User: The target is the DNA-binding transcriptional activator DecR.

Target sequence: MGKHELDKVDTTLLSLLQKDCTVSLQELADAVNLTTTPCWKRLKRLEEEGILEKKVALLNPEKLGLSFNAFVLIKTSNHSQEWYNRFVDTVSDFPEVMEFYRMAGEYDYMMKVLAEDMKAFDGFYKKLVNSIDGISNVTSTFAMEPLKYTTELPL

Starting nanobody sequence: QWQLVESGGGLVQAGGSLRLSCTASGFTISDHWMGWYRQTAGNEREWVAAIFTNGFTNYADSVKGRFTISRDNAKNTVYLQMNSLKPEDTAVYYCAAWPMTWDVNQGEWTYWGQGTPVTVSS

The two are predicted to dock like this:
């Protein structure tokens, strides 16, 4: 047993849930030609195995006035584990930081920042550079238009 | 040895228009985010407008629909067209530049002009 293999029924259930997680158990069962009990058992297994991680609502950031998108690339002069831990903890606490990555290549870190406008971004920028020593370079690029965003994994 | 020089300020009647200019020297604005702030005596500078390297613009709510920021990279100049001016728009207007890339050895991450005064009479 110890393999995490998905069969056709599993991938169909996950595909439906990735599009609309409010679909009822009955509707899911009907879609895969199962009764509700065996369908529920499959969903429970997918959840217990960690394949179905969590369910969340998605909000429209533009309608909430959060339309300023920037990608911020960081170089550091300090490569110690202690500095890394402080920097990661510090940045992870900024609510403006939507995504945060340690990079390979010219830059050491990348973050996606979401703010209301340029004023809010300037405030975030000042907090970032004043919160921790060792940042040697910050490069910011404004994302003018989101062309594609999806949480749907290709199955 | 960079410099931002604003011009075009002055006295204007309410409902009138002015066009502010900001010319940069010592750097090229093509790789900078550019903007305008304004300040009345005893107050913090208030952000007014920004224009990004790709031409996208962003405005404070108080000026939306009345002010238009633009840039001419060939002339190394940023403009603020101010229409339907109100007495509340009376301030010293400052040009600002933010480099897309900031290096810790450069010091300041925002460049400021000297300001140009605008007075809107009722």
């Amino acid at each position: 047993m110890g393999k995490h293999e998905l069969d056709k029924v599993d991938t169909t259930l996950l595909s439906l849930l990735q599009k609309d997680c409010t679909v009822s158990l009955q509707e899911l069962a009907d879609a895969v030609n199962l009764t509700t009990t065996p369908c529920w058992k499959r969903l429970k297994r997918l959840e217990e195995e960690g394949i179905l991680e969590k369910k969340v609502a998605l909000l429209n950031p533009e309608k909430l006035g959060l339309s300023f998108n920037a990608f911020v690339l960081i170089k550091t002069s300090n490569h110690s584990q202690e500095w890394y831990n402080r920097f990661v903890d510090t940045v992870s606490d900024f609510p403006e930081v939507m995504e945060f990555y340690r990079m390979a290549g010219e830059y050491d870190y990348m973050m996606k920042v979401l703010a209301e406008d340029m004023k809010a971004f300037d405030g975030f920028y000042k907090k970032l550079v004043n919160s921790i020593d060792g940042i040697s370079n910050v490069t910011s690029t404004f994302a003018m238009e989101p062309l594609k965003y999806t949480t749907e994994l290709p199955l | 040895q960079w410099q931002l020089v604003e011009s075009g300020g002055g006295l204007v009647q309410a409902g009138g228009s002015l066009r502010l200019s900001c010319t940069a020297s010592g750097f090229t604005i093509s790789d900078h985010w550019m903007g305008w702030y304004r300040q009345t005596a005893g107050n913090e500078r208030e952000w007014v407008a920004a224009i990004f390297t790709n031409g996208f613009t962003n405005y404070a709510d108080s000026v939306k629909g009345r002010f238009t920021i633009s840039r001419d990279n060939a002339k190394n100049t940023v403009y603020l067209q101010m229409n339907s001016l109100k007495p509340e728009d009376t301030a010293v207007y400052y040009c600002a530049a933010w480099p897309m890339t900031w290096d810790v050895n450069q010091g300041e991450w925002t460049y400021w002009g000297q300001g140009t005064p605008v007075t809107v009479s009722s």

All structures and binding changes here are computational predictions, not observations.

The first step is p.Met100Asn in the binder's CDR3, numbering sequentially along each chain. True or false: this edit is predicted to favor binding.

Advisor: False; it is predicted to disfavor binding. Met100 forms a backbone-to-backbone hydrogen bond with target Ser140, while the variant cannot be placed reliably. Asparagine has the same backbone, so that contact doesn't explain the loss. The start remains the running best.

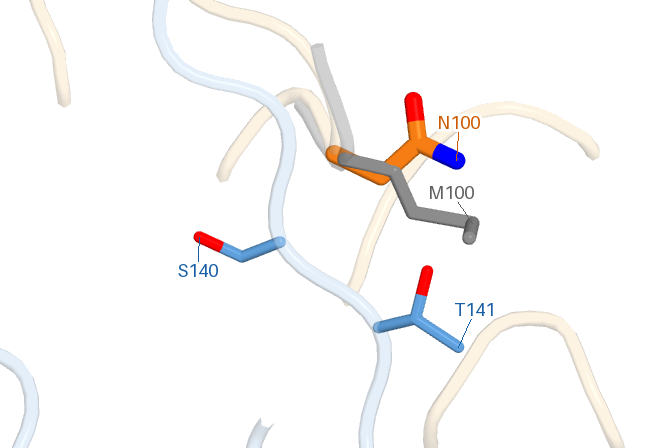
The p.Met100Asn edit near target Ser140 and Thr141, with the old side chain gray, the new one orange and target residues blue. Throughout, dashed lines are the polar contacts of just the one model drawn; the text counts only contacts that most of the models share.

User: Any predicted binding penalty from p.Met100Glu with p.Trp109Tyr, both in CDR3?

Advisor: None to speak of, and no bonus either. Glu100 keeps the backbone bond to target Ser140. Trp109 rests against target Tyr125 and Lys126, the smaller tyrosine against Tyr125 only. Elsewhere, binder Trp102 gains contact with target Val129, and binder Asn58 loses its hydrogen bond to target Met118. These changes may offset each other. Neither edit is kept.

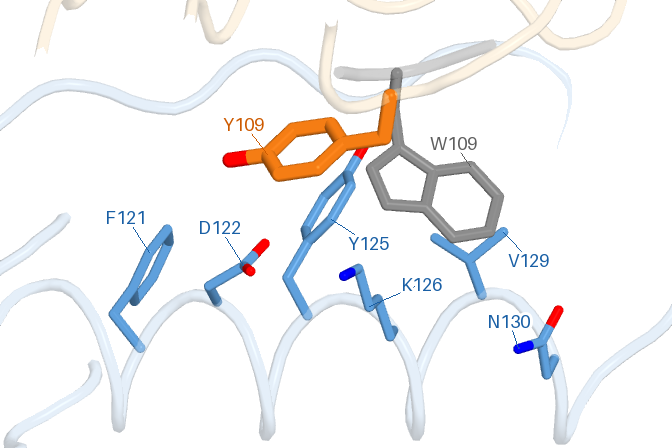
The p.Trp109Tyr edit beside target Asp122, Tyr125 and Lys126.

User: Report the expected binding outcome of p.Phe56Gly in CDR2.

Advisor: Likely much improved. Phe56 lies against target Phe142 and Met144, which glycine hardly reaches. However, binder Asn54 gains a hydrogen bond to the backbone of target Phe142, and binder Trp102 now meets target Tyr125 and Val129. Removing the ring, or adding glycine's backbone freedom, may let the binder seat better. This variant becomes the running best.

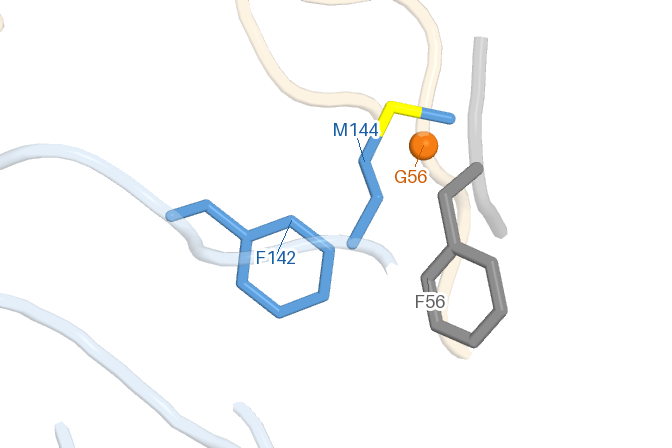
The p.Phe56Gly edit facing target Phe142 and Met144.

User: Tell me whether p.Phe52Leu, also in CDR2, gains or loses predicted affinity.

Advisor: It loses a great deal. Phe52 sits against target Phe68, Met118 and Phe142. Leucine drops the Met118 contact, and binder Trp33 loses touch with target Phe142. Leucine is also hydrophobic, so this patch seems to need the ring's breadth. Phe52 stays.

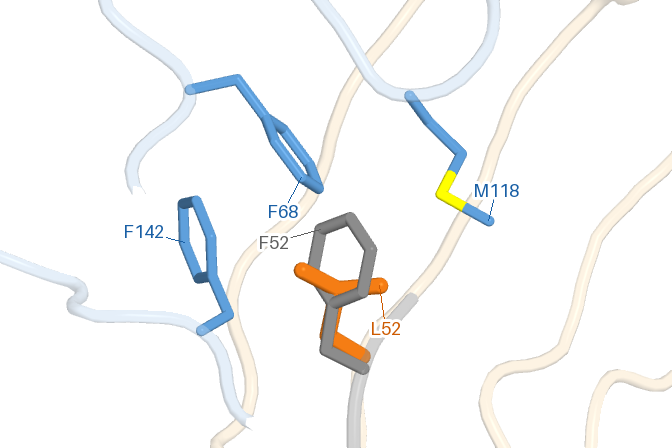
The p.Phe52Leu edit among target Phe68, Met118 and Phe142.

User: Which direction does modelled affinity move with p.Thr110Ser in CDR3?

Advisor: Sharply downward. Thr110 only grazes target Asp122 and Lys126, and serine makes no lasting contact. Further away, binder Trp33 comes off target Phe142, and binder Asn58 off target Asp117. The direct contacts explain little; perhaps threonine's branched side chain helps shape the loop. The edit is dropped.

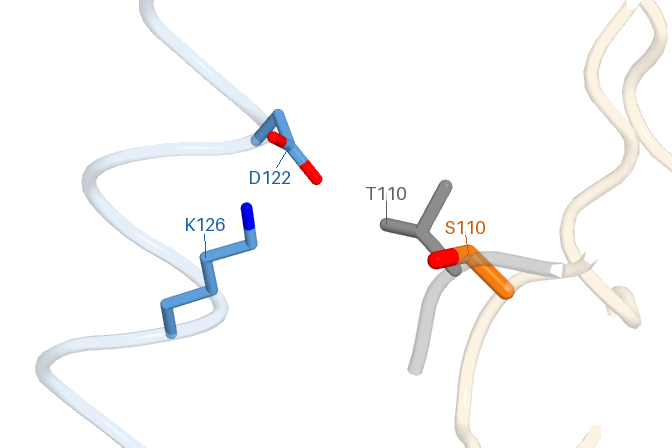
The p.Thr110Ser edit near target Asp122 and Lys126.

User: Should p.Trp98Arg in CDR3 be considered a predicted gain-of-binding variant?

Advisor: No, predicted binding falls steeply. Trp98 presses on target Met118 and hydrogen-bonds to Asp122. Arginine could in principle pair with that aspartate, but the variant has no dependable pose. The indole's combination of a broad nonpolar face and a hydrogen-bond donor probably matters. Trp98 stays.

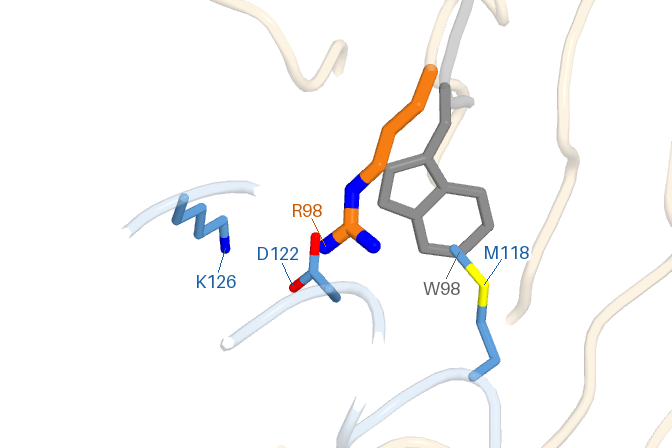
The p.Trp98Arg variant laid onto the earlier design's pose, with target Met118, Asp122 and Lys126.

User: True or false: relative to the running best, p.Trp102Lys in CDR3 is expected to favor binding.

Advisor: False; it is expected to disfavor binding strongly. Trp102 covers target Tyr125 and Val129 and pairs its backbone with Val138. Lysine trades these for a backbone hydrogen bond to target Asn137, while binder Trp109 picks up the Val129 contact. A flexible, charged chain seems poorly suited to this largely nonpolar surface, and it is not kept.

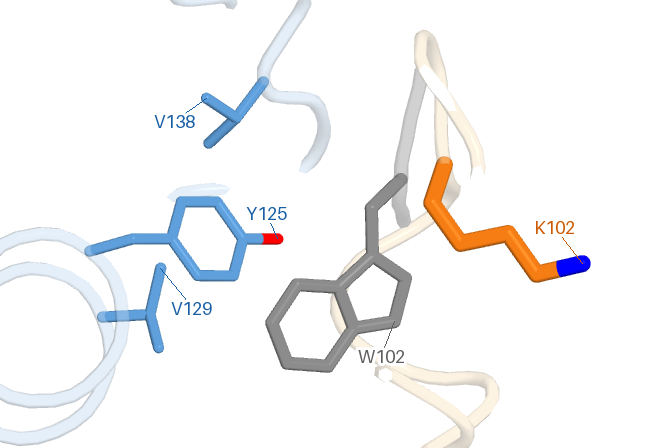
The p.Trp102Lys edit beside target Tyr125, Val129 and Val138.

User: Any computed binding penalty from p.Trp109Asp in CDR3?

Advisor: Yes, a large one. In the running best, Trp109 lies along target Phe121, Tyr125 and Lys126 and hydrogen-bonds to Asp122. Aspartate merely brushes Lys126. It is probably too small to cover this helix, and target Asp122 may repel it. Trp109 stays.

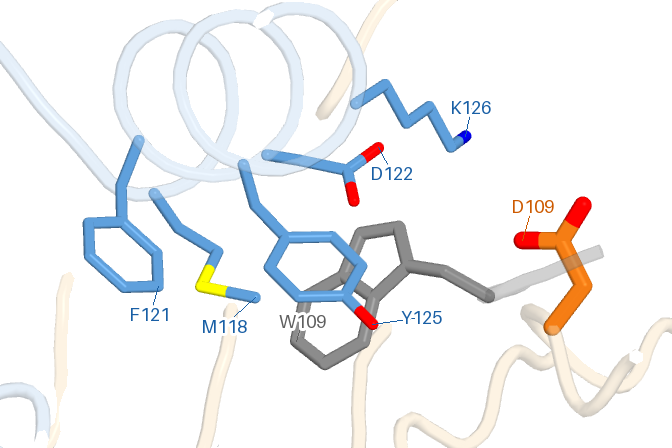
The p.Trp109Asp edit facing target Phe121, Asp122, Tyr125 and Lys126.

User: Report the expected outcome of p.Met100Thr in CDR3.

Advisor: Likely comparable to the running best. Threonine makes the same backbone bond to target Ser140 as methionine. Pairing with a strand through the main chain plausibly leaves some freedom in the side chain, though the asparagine result shows limits. The edit is not carried forward.

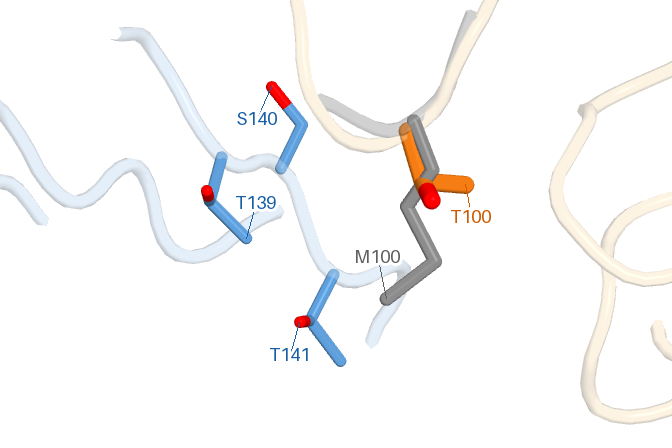
The p.Met100Thr edit alongside target Thr139, Ser140 and Thr141.

User: Does combining p.Asp103Asn and p.Trp109Tyr in CDR3 gain or lose predicted affinity?

Advisor: It loses predicted affinity. Position 103 remains peripheral, skimming target Ser136 and now Asn137. Tyr109 holds on to target Tyr125 and Lys126 but lacks tryptophan's Phe121 contact and Asp122 hydrogen bond. That could explain the drop, but the edits aren't separated, and Tyr109 appears in an earlier neutral pair. Neither is kept.

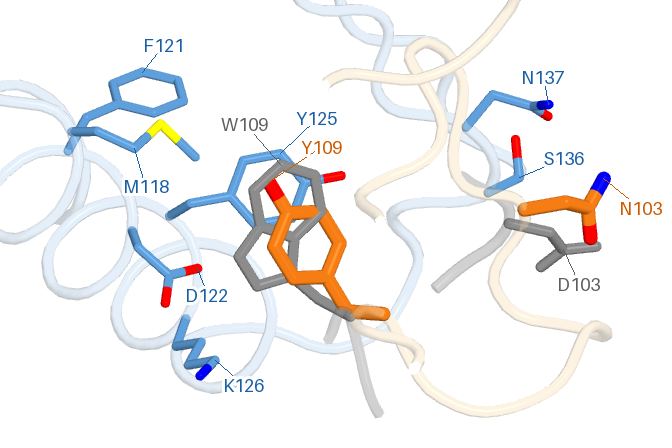
The p.Trp109Tyr and p.Asp103Asn edits with target Phe121, Asp122, Tyr125, Lys126, Ser136 and Asn137.

User: Which way does modelled affinity move with p.Phe52Leu in CDR2 plus p.Asp103Pro in CDR3?

Advisor: Far downward. Phe52 normally fits against target Phe68, Met118 and Phe142, and Asp103 just reaches target Ser136; the variant's placement is too uncertain to assign contacts. Leucine alone already carries a heavy predicted cost, so whether proline's rigid backbone adds to it is unknown. Both edits are dropped.

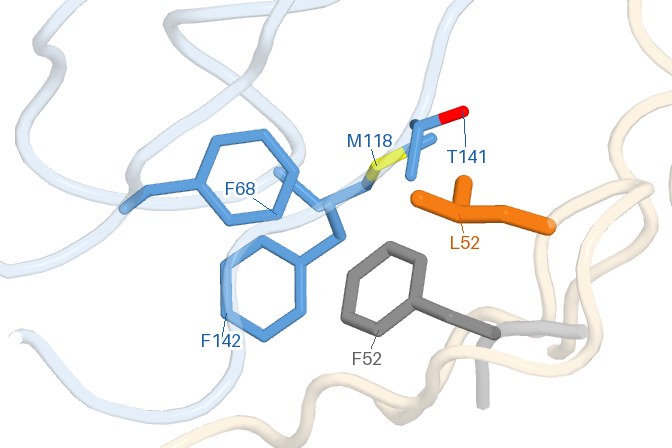
The p.Phe52Leu edit with target Phe68, Met118, Thr141 and Phe142.

User: Should p.Asp103Glu in CDR3 count as a predicted gain of binding?

Advisor: No, it is predicted to be about neutral. Aspartate grazes target Ser136, and the longer glutamate grazes Ser136 and Asn137. With the charge preserved and contact so light, there is apparently little to gain or lose. Asp103 stays.

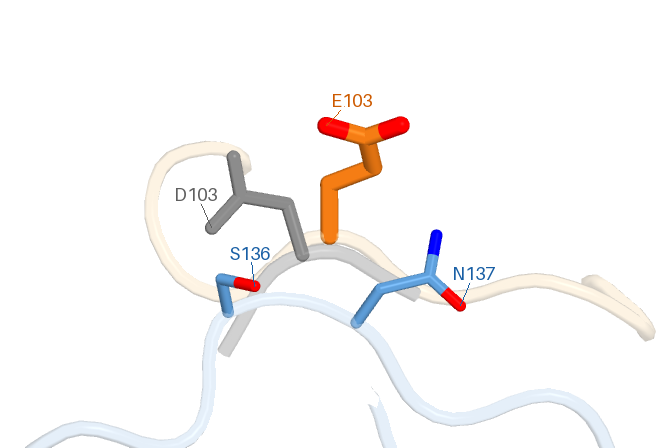
The p.Asp103Glu edit near target Ser136 and Asn137.

User: True or false: p.Trp102Ile in CDR3 is predicted to favor binding.

Advisor: False; predicted binding is much weaker. Isoleucine retains tryptophan's backbone bond to target Val138 and its contact with Tyr125, but misses Val129. Hydrophobicity alone seems insufficient, and a compact branched chain may fit less well than a flat ring. The running best is unchanged.

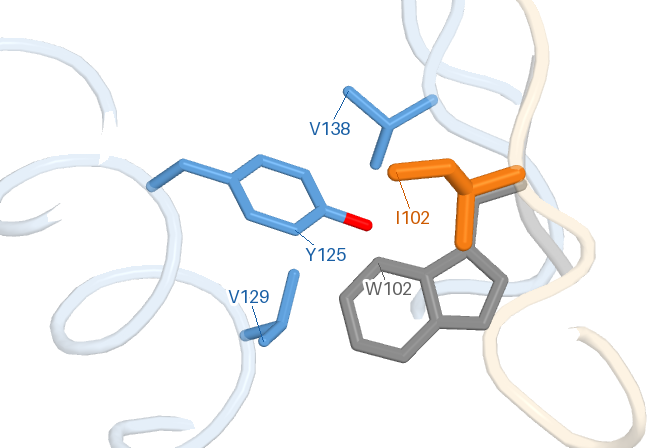
The p.Trp102Ile edit facing target Tyr125, Val129 and Val138.

User: Any expected penalty from p.Asn58Tyr in CDR2?

Advisor: Yes, a heavy one. Asn58 nestles against target Asp117 and hydrogen-bonds to the backbone of Met118. With tyrosine, no reliable arrangement emerges. A bulky ring probably cannot reproduce the small amide's close-range bond and may crowd the site. Asn58 stays.

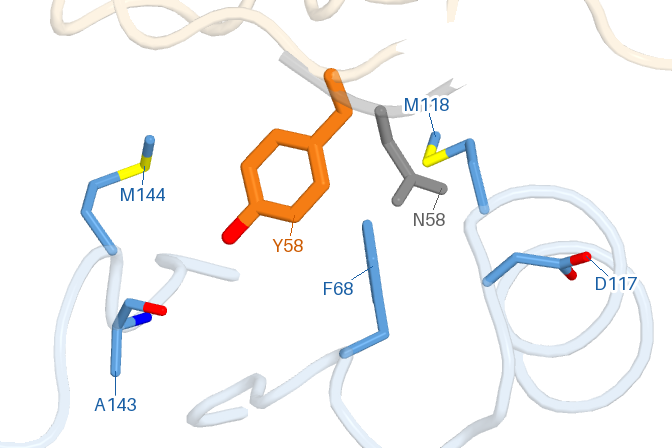
The p.Asn58Tyr edit near target Phe68, Asp117 and Met118.

User: Report the expected binding outcome of p.Trp33Thr in CDR1 with p.Trp102Met in CDR3.

Advisor: Likely severely impaired. Trp33 spans target Phe68, Met118, Phe121 and Ser140 through Phe142, while Trp102 engages target Tyr125, Val129 and Val138. The variant cannot be positioned with confidence. Losing both rings presumably removes much nonpolar contact, though this step cannot apportion the damage. Neither edit is kept.

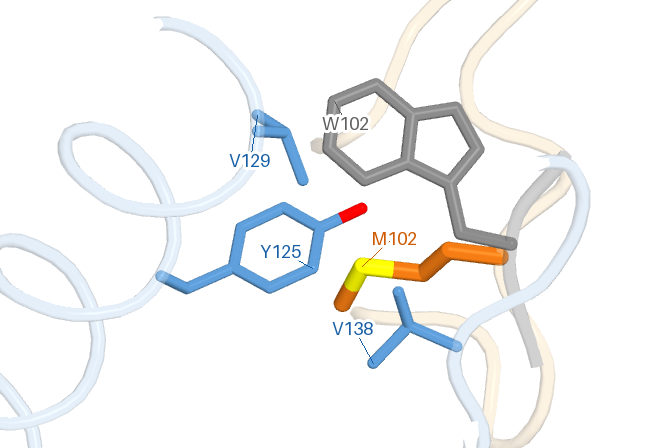
The p.Trp102Met edit beside target Tyr125, Val129 and Val138.

User: Tell me whether p.Met100Glu with p.Trp102Tyr, both in CDR3, gains or loses predicted affinity.

Advisor: It gains predicted affinity. Glu100 preserves the backbone bond to target Ser140. Tyr102 keeps the backbone bond to target Val138 and the Tyr125 contact, but gives up Val129. Isoleucine has those same partners and fares badly, which suggests that an aromatic ring matters more than reaching Val129. The contacts don't explain the gain itself, and neither edit is tested alone. Both join Gly56 in the running best.

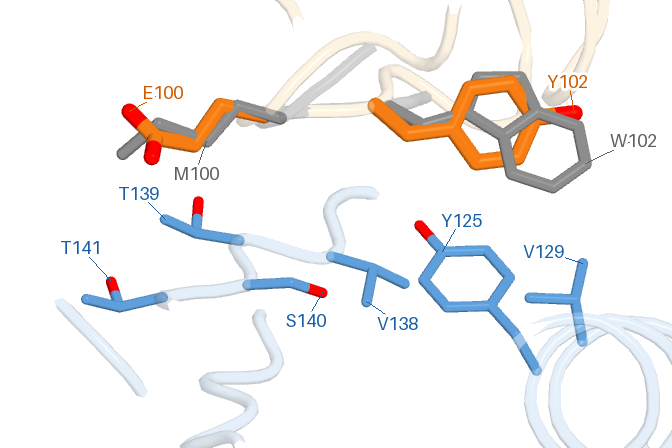
The p.Trp102Tyr and p.Met100Glu edits with target Tyr125, Val129, Val138 and Ser140.

User: Which direction does computed affinity move with p.Trp33Leu in CDR1 and p.Asn54Phe in CDR2?

Advisor: Steeply downward. Trp33 bridges target Met118 and Phe121 in a helix and Ser140 through Phe142 in a strand. Asn54 hydrogen-bonds to the backbone of target Phe142 and leans on Met144. The variant yields no trustworthy pose. Leucine offers less surface and phenylalanine's side chain cannot make that bond, so either or both could be responsible. Both are dropped.

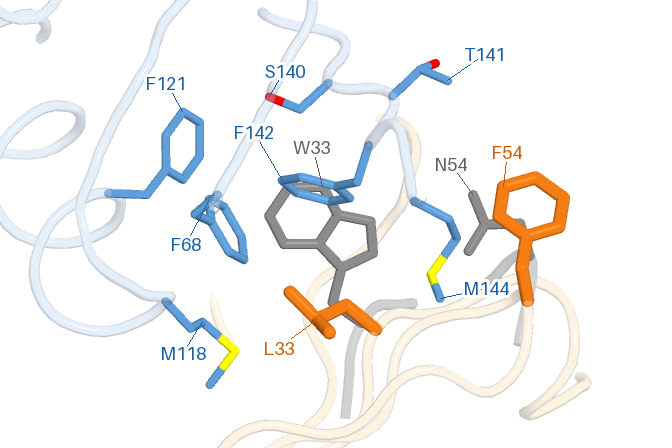
The p.Trp33Leu and p.Asn54Phe edits with target Met118, Phe121, Phe142 and Met144.

User: Which design is best overall, and what does this target want from a binder?

Advisor: The best carries p.Phe56Gly, p.Met100Glu and p.Trp102Tyr. It is predicted to bind far better than the start, with a confidently modelled interface.

Final sequence: QWQLVESGGGLVQAGGSLRLSCTASGFTISDHWMGWYRQTAGNEREWVAAIFTNGGTNYADSVKGRFTISRDNAKNTVYLQMNSLKPEDTAVYYCAAWPETYDVNQGEWTYWGQGTPVTVSS

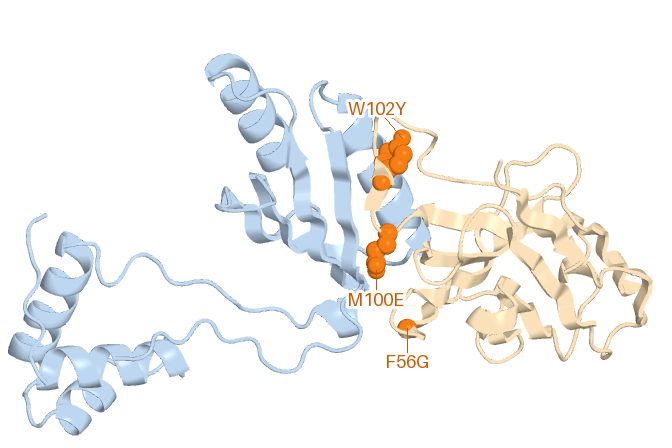
The whole final complex, with the target pale blue, the binder pale orange and side chains that differ from the start as orange spheres.

The predictions favor broad aromatic cover around target Met118, supplied by binder Trp33, Phe52 and Trp98, with Trp47 and Ala50 in contact but untested. Binder Trp109 suits the target helix, touching Tyr125 and Lys126 and bonding to Asp122. In CDR2, they favor glycine over phenylalanine at 56, flanked by small amides at 54 and 58 that hydrogen-bond to the target's backbone.

In CDR3, binder positions 100, 102 and 104 pair through their backbones with target Ser140, Val138 and Ser136. Position 102 appears to need an aromatic ring, position 100 accepts methionine, threonine or glutamate, and position 103 takes either acidic residue.

The predictions argue against replacing the binder's central aromatics with aliphatic or charged side chains, putting a bulky ring at 58 or using asparagine at 100. They also favor keeping binder Thr110, even though it scarcely meets the target.